# Minibinder variants against a TIR domain-containing protein

The target is a TIR domain-containing protein from SAR202 cluster bacterium JH545.

Target sequence: MAKAGVRLFVSFEYDQDLQNARNFVTQARGRGYARPILDNSLNEERRSQDSAWMKKARHLIRGSDIVVIILGPDTHNAPGVAKEIQVAVELNKKIIQIRPQGSTYSGHPNLKSQVLVWRWKNLDPVLQPIPTTRQHR

Starting binder sequence: DADEIIELFQKLLKKARKKGDIEALKKFLKKAKKYRKKVKGDKKARNQLQNIINLFYDAIDDLEAQ

This is the structural model for those sequences.
């Protein structure tokens, strides 16, 4: 599967991790992935309270293959991240959690998936879409 | 000040990566990590430096995989 065919959605805590999320997008493009989806339209204070934002987030996650969680100091308290996780789980999306090199951030409490160190040798093998055998009814 | 040092690390990364100089990359990585500790309280510099550190690791990994 070519990297350019993998649709990534980036979930992050807006106030602390927006620049890290932007860095992820730049790095992914440089490694041949399609530009990951990054919705920075609302700050963290407003995100979970805005039904239009949630509708847009659901639409964007539905169109993605993999949801990538950027872990940072306040990720566990970010209502927007929690709602995006809920949507990703409801839609049975592959979820990858990453933490910056040299950090000790824990995985999100609502997830059991493995936390990876943000290093592309770790990420490239797992950033492959789930095979689509479920396309059969 | 912090901007100048970060620009220096970016230039060192670019040069050492082009030369394929893994040992220089490892040395500069260690220096970048030490400087990251010095920029406590400067969120912009800390984030820029974290990104550079990630790029050093990626450069080393890519060269070692060749």
């Amino acid at each position: 599967m070519a990297k350019a065919g993998v649709r990534l959605f980036v979930s992050f805590e807006y106030d602390q991790d927006l620049q890290n999320a932007r860095n992820f997008v730049t790095q992914a493009r440089g490694r041949g992935y399609a530009r990951p989806i990054l919705d920075n339209s609302l700050n963290e204070e407003r995100r979970s309270q805005d039904s239009a934002w949630m509708k847009k987030a659901r639409h964007l996650i539905r169109g993605s293959d993999i949801v990538v969680i950027i872990l940072g100091p306040d990720t566990h308290n970010a209502p927007g991240v929690a709602k995006e996780i809920q949507v990703a789980v409801e839609l049975n999306k592959k979820i990858i959690q990453i933490r910056p090199q040299g950090s000790t951030y824990s995985g999100h409490p609502n997830l059991k998936s493995q936390v990876l160190v943000w290093r592309w040798k770790n990420l490239d093998p797992v950033l492959q879409p789930i095979p689509t055998t479920r396309q059969h009814r | 000040d912090a901007d100048e040092i970060i620009e220096l690390f970016q230039k060192l990364l670019k040069k050492a990566r082009k030369k394929g100089d893994i040992e220089a990359l490892k040395k500069f990585l260690k220096k970048a990590k030490k400087y990251r500790k010095k920029v406590k309280g400067d969120k912009k510099a800390r984030n820029q430096l974290q990104n550079i550190i990630n790029l050093f690791y990626d450069a080393i990994d890519d060269l070692e995989a060749q």

All structures and binding effects here are model predictions, and experiments might show otherwise.

## 1. R46K and N51A

Variant R46K/N51A has far lower predicted affinity than the starting design and no reliable bound pose. Both positions lie in binder helix 3. R46 has no steady target contact, whereas N51 rests against target N23 and hydrogen-bonds to target Q27. Alanine cannot make that bond, a plausible cost, although the two replacements are not separated.

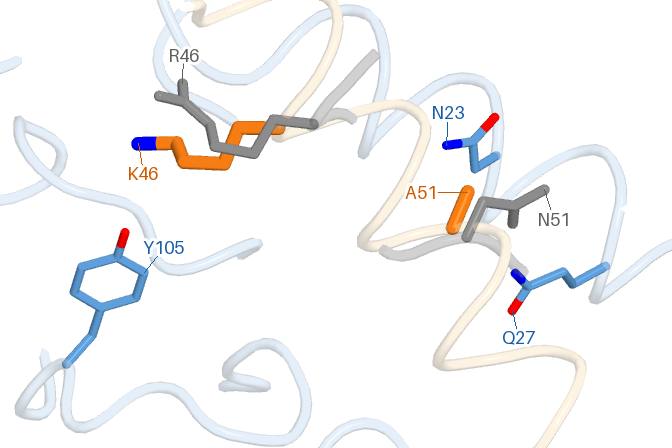
R46K and N51A near target N23, Q27 and Y105, with old side chains gray, new ones orange and target residues blue. Dashes in these pictures mark polar contacts in a single prediction; the description keeps to bonds found in a majority of the models.

## 2. N47K

Think of N47K as a large downgrade to predicted binding. Binder N47, in helix 3, only grazes target Q19, N20 and N23, yet lysine leaves no dependable pose. A long, charged side chain may fit poorly here, but such light contacts do not explain the size of the loss.

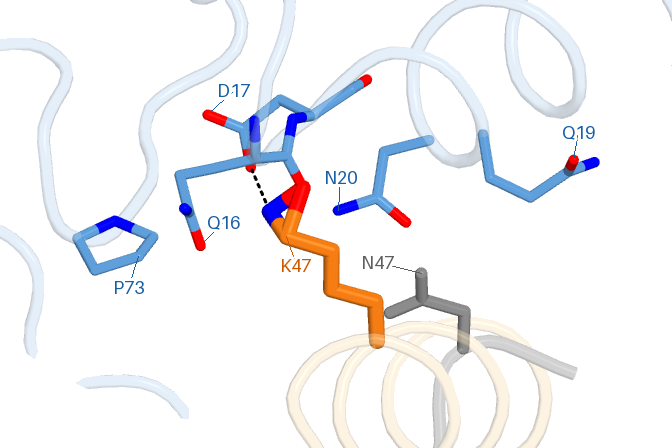
N47K near target Q16, D17, Q19, N20 and P73.

## 3. Q50R and N54Q

With Q50R and N54Q, the complex is predicted to form more readily. Binder Q50 lies against target P100 and hydrogen-bonds to the target Q101 backbone, while R50 only brushes that loop. Binder R36 also loses its bond to that backbone. At position 54, glutamine turns a glancing contact into a hydrogen bond with target Q27. Its extra reach may account for the gain, but neither replacement is isolated. The pair is carried forward as the current lead.

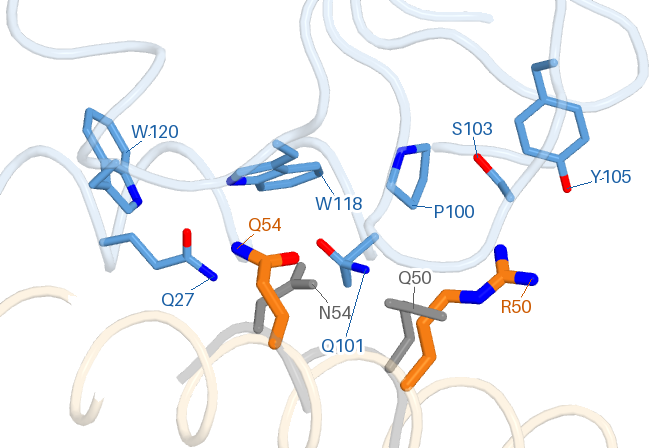
Q50R and N54Q near target Q27, P100, Q101 and W118.

## 4. L55Q and D58E

The outcome of L55Q with D58E is a large predicted loss of binding, with no trustworthy pose. In the current lead, binder L55 rests on target Q27, and binder D58 lies against target W120 and hydrogen-bonds to its backbone. Making the first polar or lengthening the second could disturb this part of helix 3.

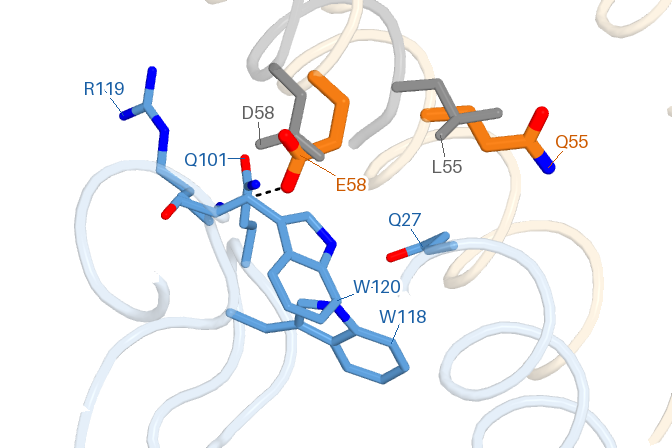
L55Q and D58E near target Q27, W118, R119 and W120.

## 5. Y57D and D62V

For Y57D with D62V, the computed verdict is strongly destabilizing for binding. Binder Y57 lies against target Q101 and R119, and binder D62 forms a salt bridge with target R31. The candidate removes both the aromatic surface and that charge pair, and either loss could explain why no convincing pose remains.

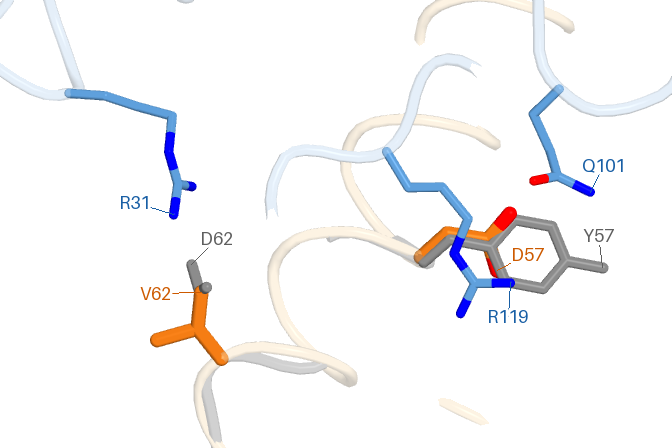
Y57D and D62V, overlaid on the earlier pose, near target R31, Q101 and R119.

## 6. Q54N and D62K

Were the binder to take on Q54N and D62K, predicted binding would fall sharply. Shortening binder Q54 probably forfeits its hydrogen bond to target Q27, while lysine puts a positive charge where binder D62 pairs with target R31. Without a reliable pose, both explanations remain inferences.

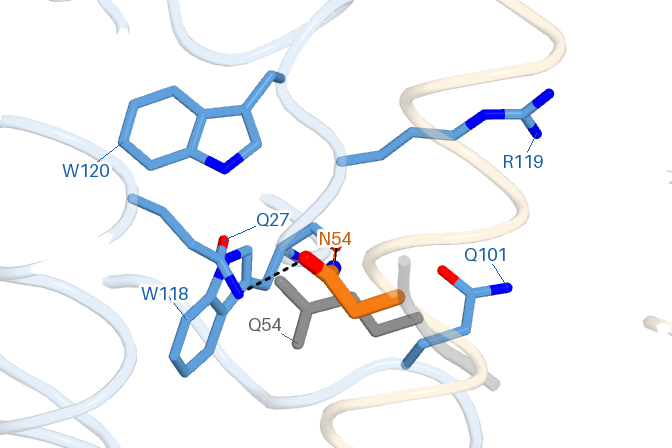
Q54N near target Q27, Q101 and W118.

## 7. D58E

Variant D58E has far lower predicted affinity than the current lead and no settled pose. This replacement alone thus reproduces the result of candidate 4. The charge is unchanged, suggesting that one extra methylene misplaces the carboxylate that bonds to the target W120 backbone.

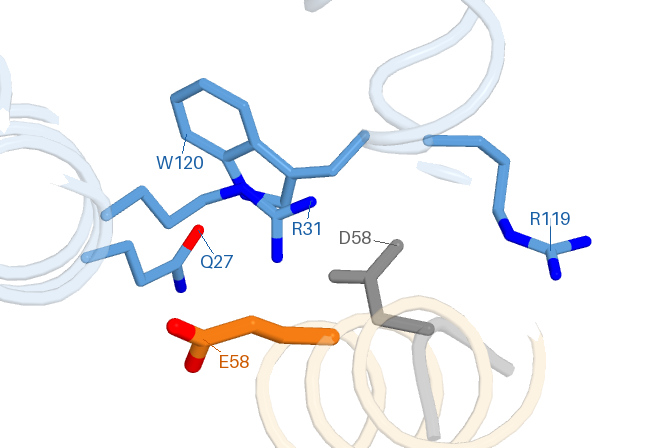
D58E near target Q27, R31, R119 and W120.

## 8. R17K and N51A

R17K with N51A amounts to a downgrade in predicted binding. Binder R17, in helix 1, sits near the like-charged target R31, whereas K17 makes no steady contact. Binder A51 loses the hydrogen bond to target Q27 and only skims target N23. As in candidate 1, that missing bond is a plausible cost, here apparently outweighing any relief of repulsion.

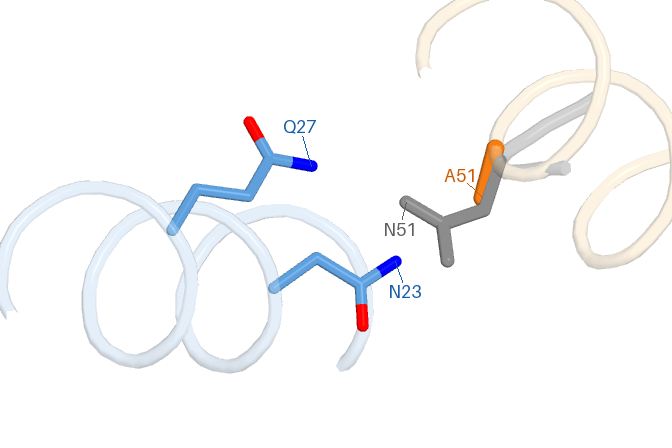
N51A near target N23 and Q27.

## 9. K31D

Upon K31D, the complex is predicted to form about as readily as before. Binder position 31, in helix 2, makes no steady target contact with either side chain, which probably explains why it tolerates a charge reversal. The current lead keeps K31.

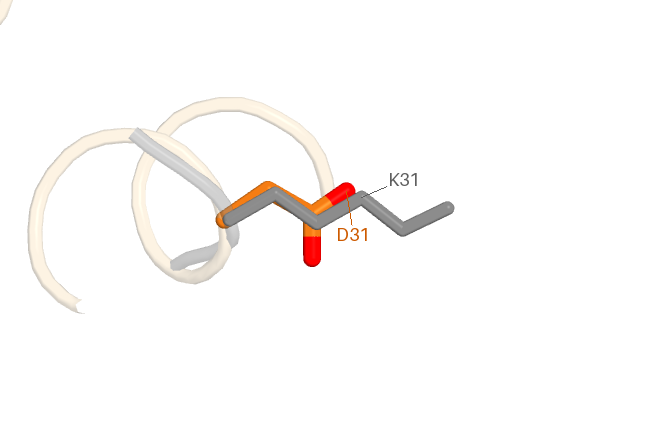
K31D, with no target residue close enough to draw.

## 10. L55H and D58R

The outcome of L55H with D58R is a large loss of modelled binding, leaving no credible pose. Histidine replaces the binder leucine that rests on target Q27. Arginine replaces the short acid bonded to the target W120 backbone and may be both too long and repelled by target R119. Their separate effects are unknown.

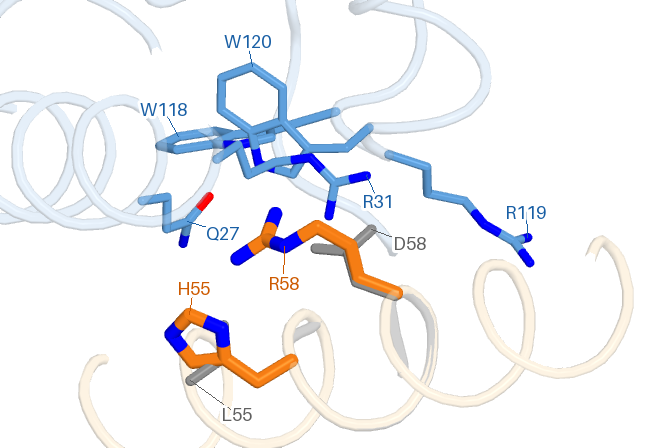
L55H and D58R, overlaid on the earlier pose, near target Q27, R31, R119 and W120.

## 11. N51S

For N51S, the computed verdict is stabilizing for binding. The pose shifts, and binder position 51 trades target N23 and Q27 for packing against target Q19 and a hydrogen bond to target N20. Binder R50 now forms a salt bridge with target D17 and bonds to the target Q16 backbone, while binder K43 gains contact with that glutamine.

In exchange, binder L55 leaves target Q27, binder Y57 leaves target R119, and binder D58 loses its bond to target W120. Serine is small but, unlike alanine, can still hydrogen-bond, which may favor this arrangement. The candidate becomes the current lead.

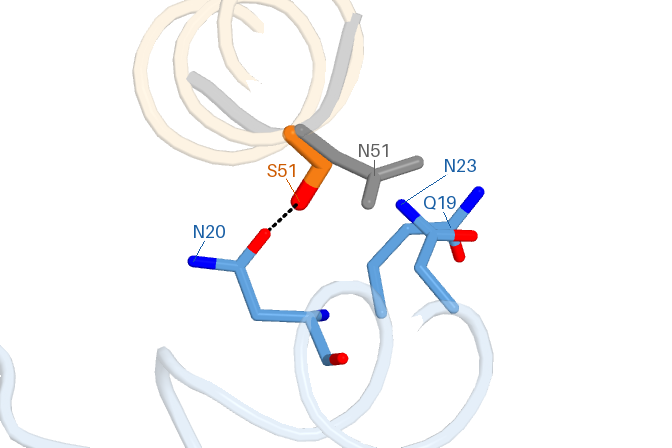
N51S near target Q19, N20 and N23, with the old binder overlaid on the new pose.

## 12. S51D and D58S

Were the binder to adopt S51D and D58S, predicted binding would weaken. Binder D51 only grazes target Q19 and N20, both of which serine engages. Binder S58 keeps contact with target Q27 and adds a hydrogen bond to it. Elsewhere, binder N47 and R50 gain bonds, but binder K43 loses target Q16 and binder D61 its bond to target Q101. Position 51 is a plausible, unisolated source of the loss.

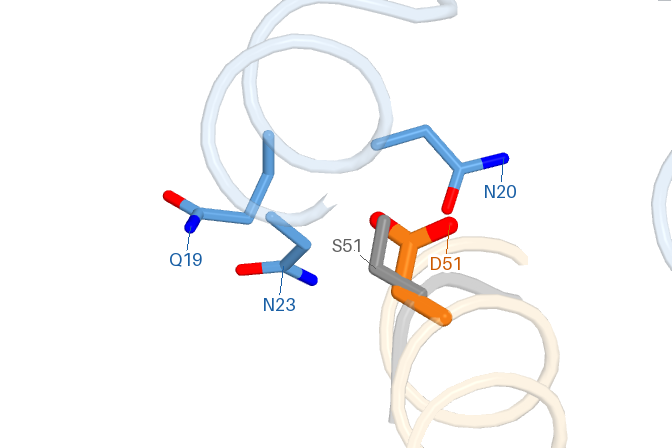
S51D near target Q19, N20 and N23.

## 13. D58N

Variant D58N has higher predicted affinity than the current lead. In the shifted pose, binder D58 merely rests on target Q27. N58 hydrogen-bonds to that residue and to the target W118 backbone, and binder Q54 gains packing against target P100. Asparagine keeps the length of aspartate while adding a hydrogen-bond donor, which seems to suit these neutral partners. It is carried forward.

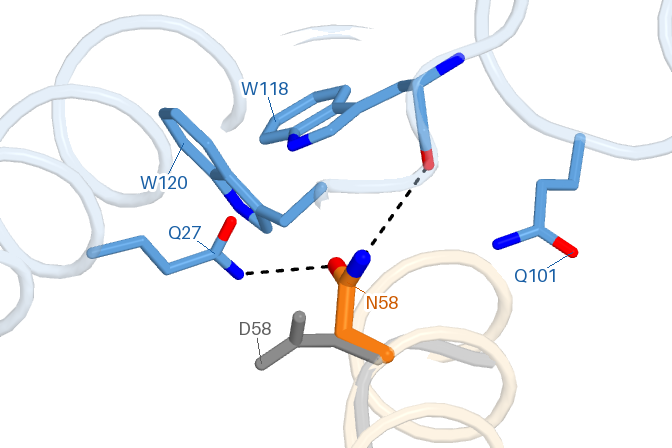
D58N near target Q27, Q101, W118 and W120.

## 14. Y57N and N58A

Think of Y57N with N58A as a large downgrade to predicted binding. Binder A58 still touches target Q27 but loses the asparagine's hydrogen bonds. Binder N57 replaces ring packing on target Q101 with a hydrogen bond and contacts target R119. The pose shifts, costing binder N47 and R50 their contacts with target Q16. New bonds from binder R50, Q54 and D61 apparently do not compensate.

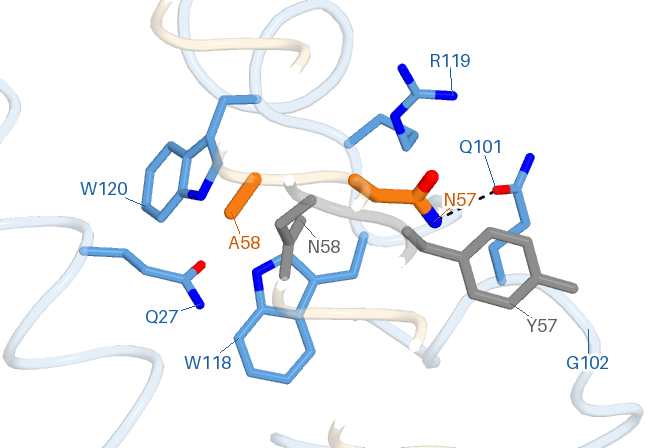
Y57N and N58A near target Q27, Q101, W118 and R119.

## 15. Q54H and Y57L

With Q54H and Y57L, the complex is predicted to form far less readily, and no dependable pose emerges. Binder Q54 lies against target P100 and W118 and bonds to the backbones of target Q101 and W118, a geometry histidine may not reproduce. Leucine also lacks the flat ring that binder Y57 sets against target Q101.

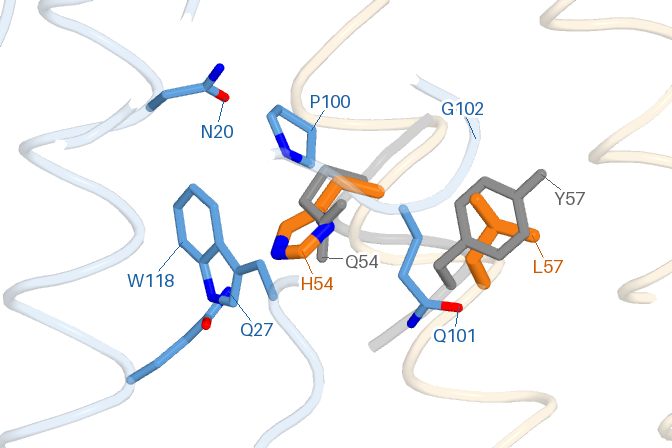
Q54H and Y57L near target P100, Q101 and W118.

## 16. K37E and A65D

The outcome of K37E with A65D is a predicted gain in binding. Binder position 37, in helix 2, has no steady contact before or after, and binder D65, at the end of helix 3, only brushes target K121. Binder R46 gains a hydrogen bond to target Q16, and binder R50 one to target Y105. Binder S51 and N58 lose their bonds to target N20 and W118 respectively, and binder Q54 leaves target P100.

A more negative binder may complement target R119 and K121, but the direct contacts explain little. Both replacements enter the current lead.

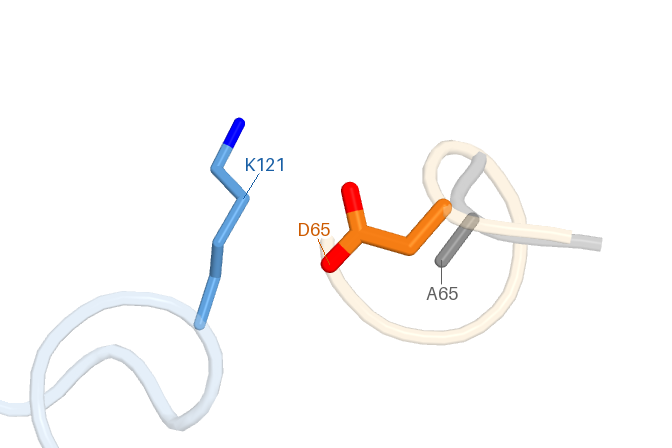
A65D near target K121.

## 17. Y57S

For Y57S, the computed verdict is strongly destabilizing for binding. Binder S57 still touches target Q101, and the bonds just lost by binder S51 and N58 return, but those just gained by binder R46 and R50 disappear. Tyrosine's broad ring may steady the whole pose, consistent with the large predicted losses in the other candidates that replace it.

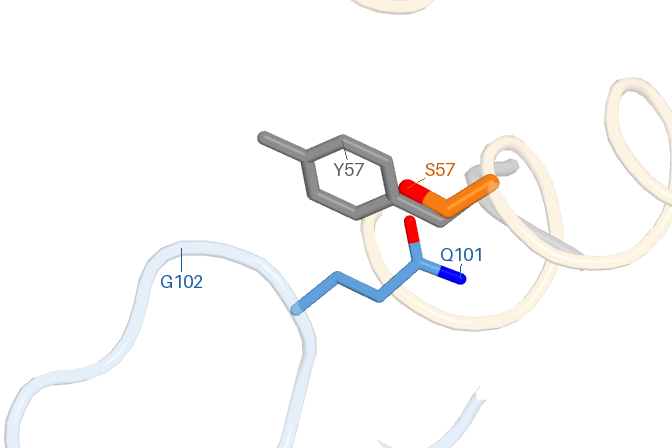
Y57S near target Q101 and G102.

## 18. Q54V and D61W

Were the binder to take on Q54V and D61W, predicted binding would decline. Binder V54 packs against target P100 and W118 but cannot make glutamine's bonds to the target backbone. Binder W61 spreads over target Q101, V117, W118 and R119, giving up a hydrogen bond to Q101 and a salt bridge with R119. Added nonpolar contact seems a poor exchange for these polar interactions, although neither replacement is isolated.

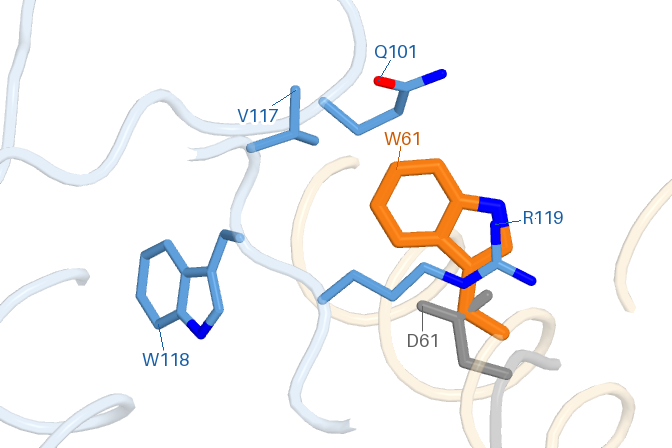
D61W near target Q101, V117, W118 and R119.

## 19. R50F

Variant R50F has far lower predicted affinity than the current lead. Binder R50 forms a salt bridge with target D17, hydrogen-bonds to target Y105 and the target Q16 backbone, and rests on target P73. Phenylalanine offers only packing, against target P100 and Y105, and binder R46 also loses its bond to target Q16. The site appears to favor arginine's charge and hydrogen-bond donors over hydrophobic bulk.

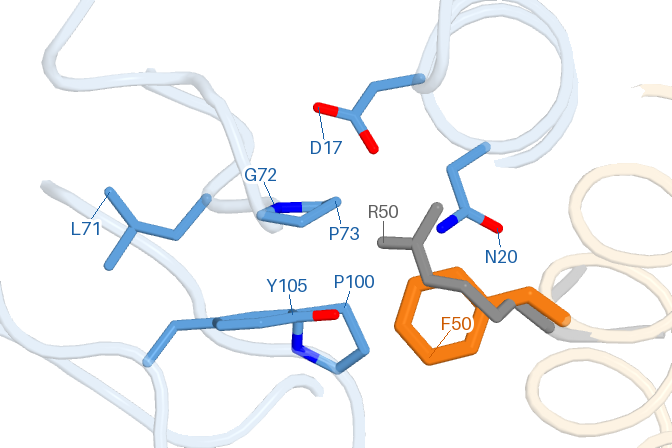
R50F near target D17, P73, P100 and Y105.

## Best design

Candidate 16 is the best overall, carrying K37E, Q50R, N51S, N54Q, D58N and A65D. Its predicted binding is far better than that of the starting design, and its interface is modelled with confidence.

Final binder sequence: DADEIIELFQKLLKKARKKGDIEALKKFLKKAKKYREKVKGDKKARNQLRSIIQLFYNAIDDLEDQ

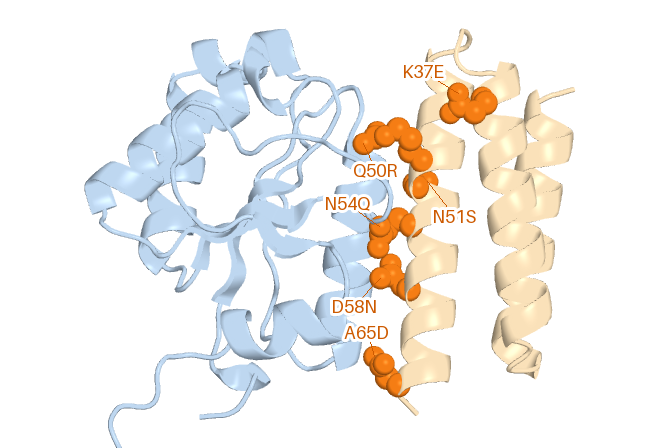
The final complex, with the target pale blue, the binder pale orange and side chains that differ from the start as orange spheres.

## What the target favors

The predictions favor a largely polar face on binder helix 3. At one end, binder K43, R46 and N47 gather around target Q16, while arginine at 50 reaches target D17 and Y105. In the middle, they favor a small polar serine at 51 against target Q19, glutamine at 54 for the backbones of target Q101 and W118, tyrosine at 57 against target Q101, and a short amide at 58 for target Q27. Binder L55 rests on target N23. At the other end, acids at binder positions 61 and 62 pair with target R119 and R31, although these positions and L55 are varied only in combination.

Single replacements argue against lysine at 47, phenylalanine at 50, serine at 57 and glutamate at 58, with the first and last modelled only before the pose shift. Paired replacements also caution against alanine or aspartate at 51 and against trading the polar groups at 54, 61 and 62 for hydrophobic ones.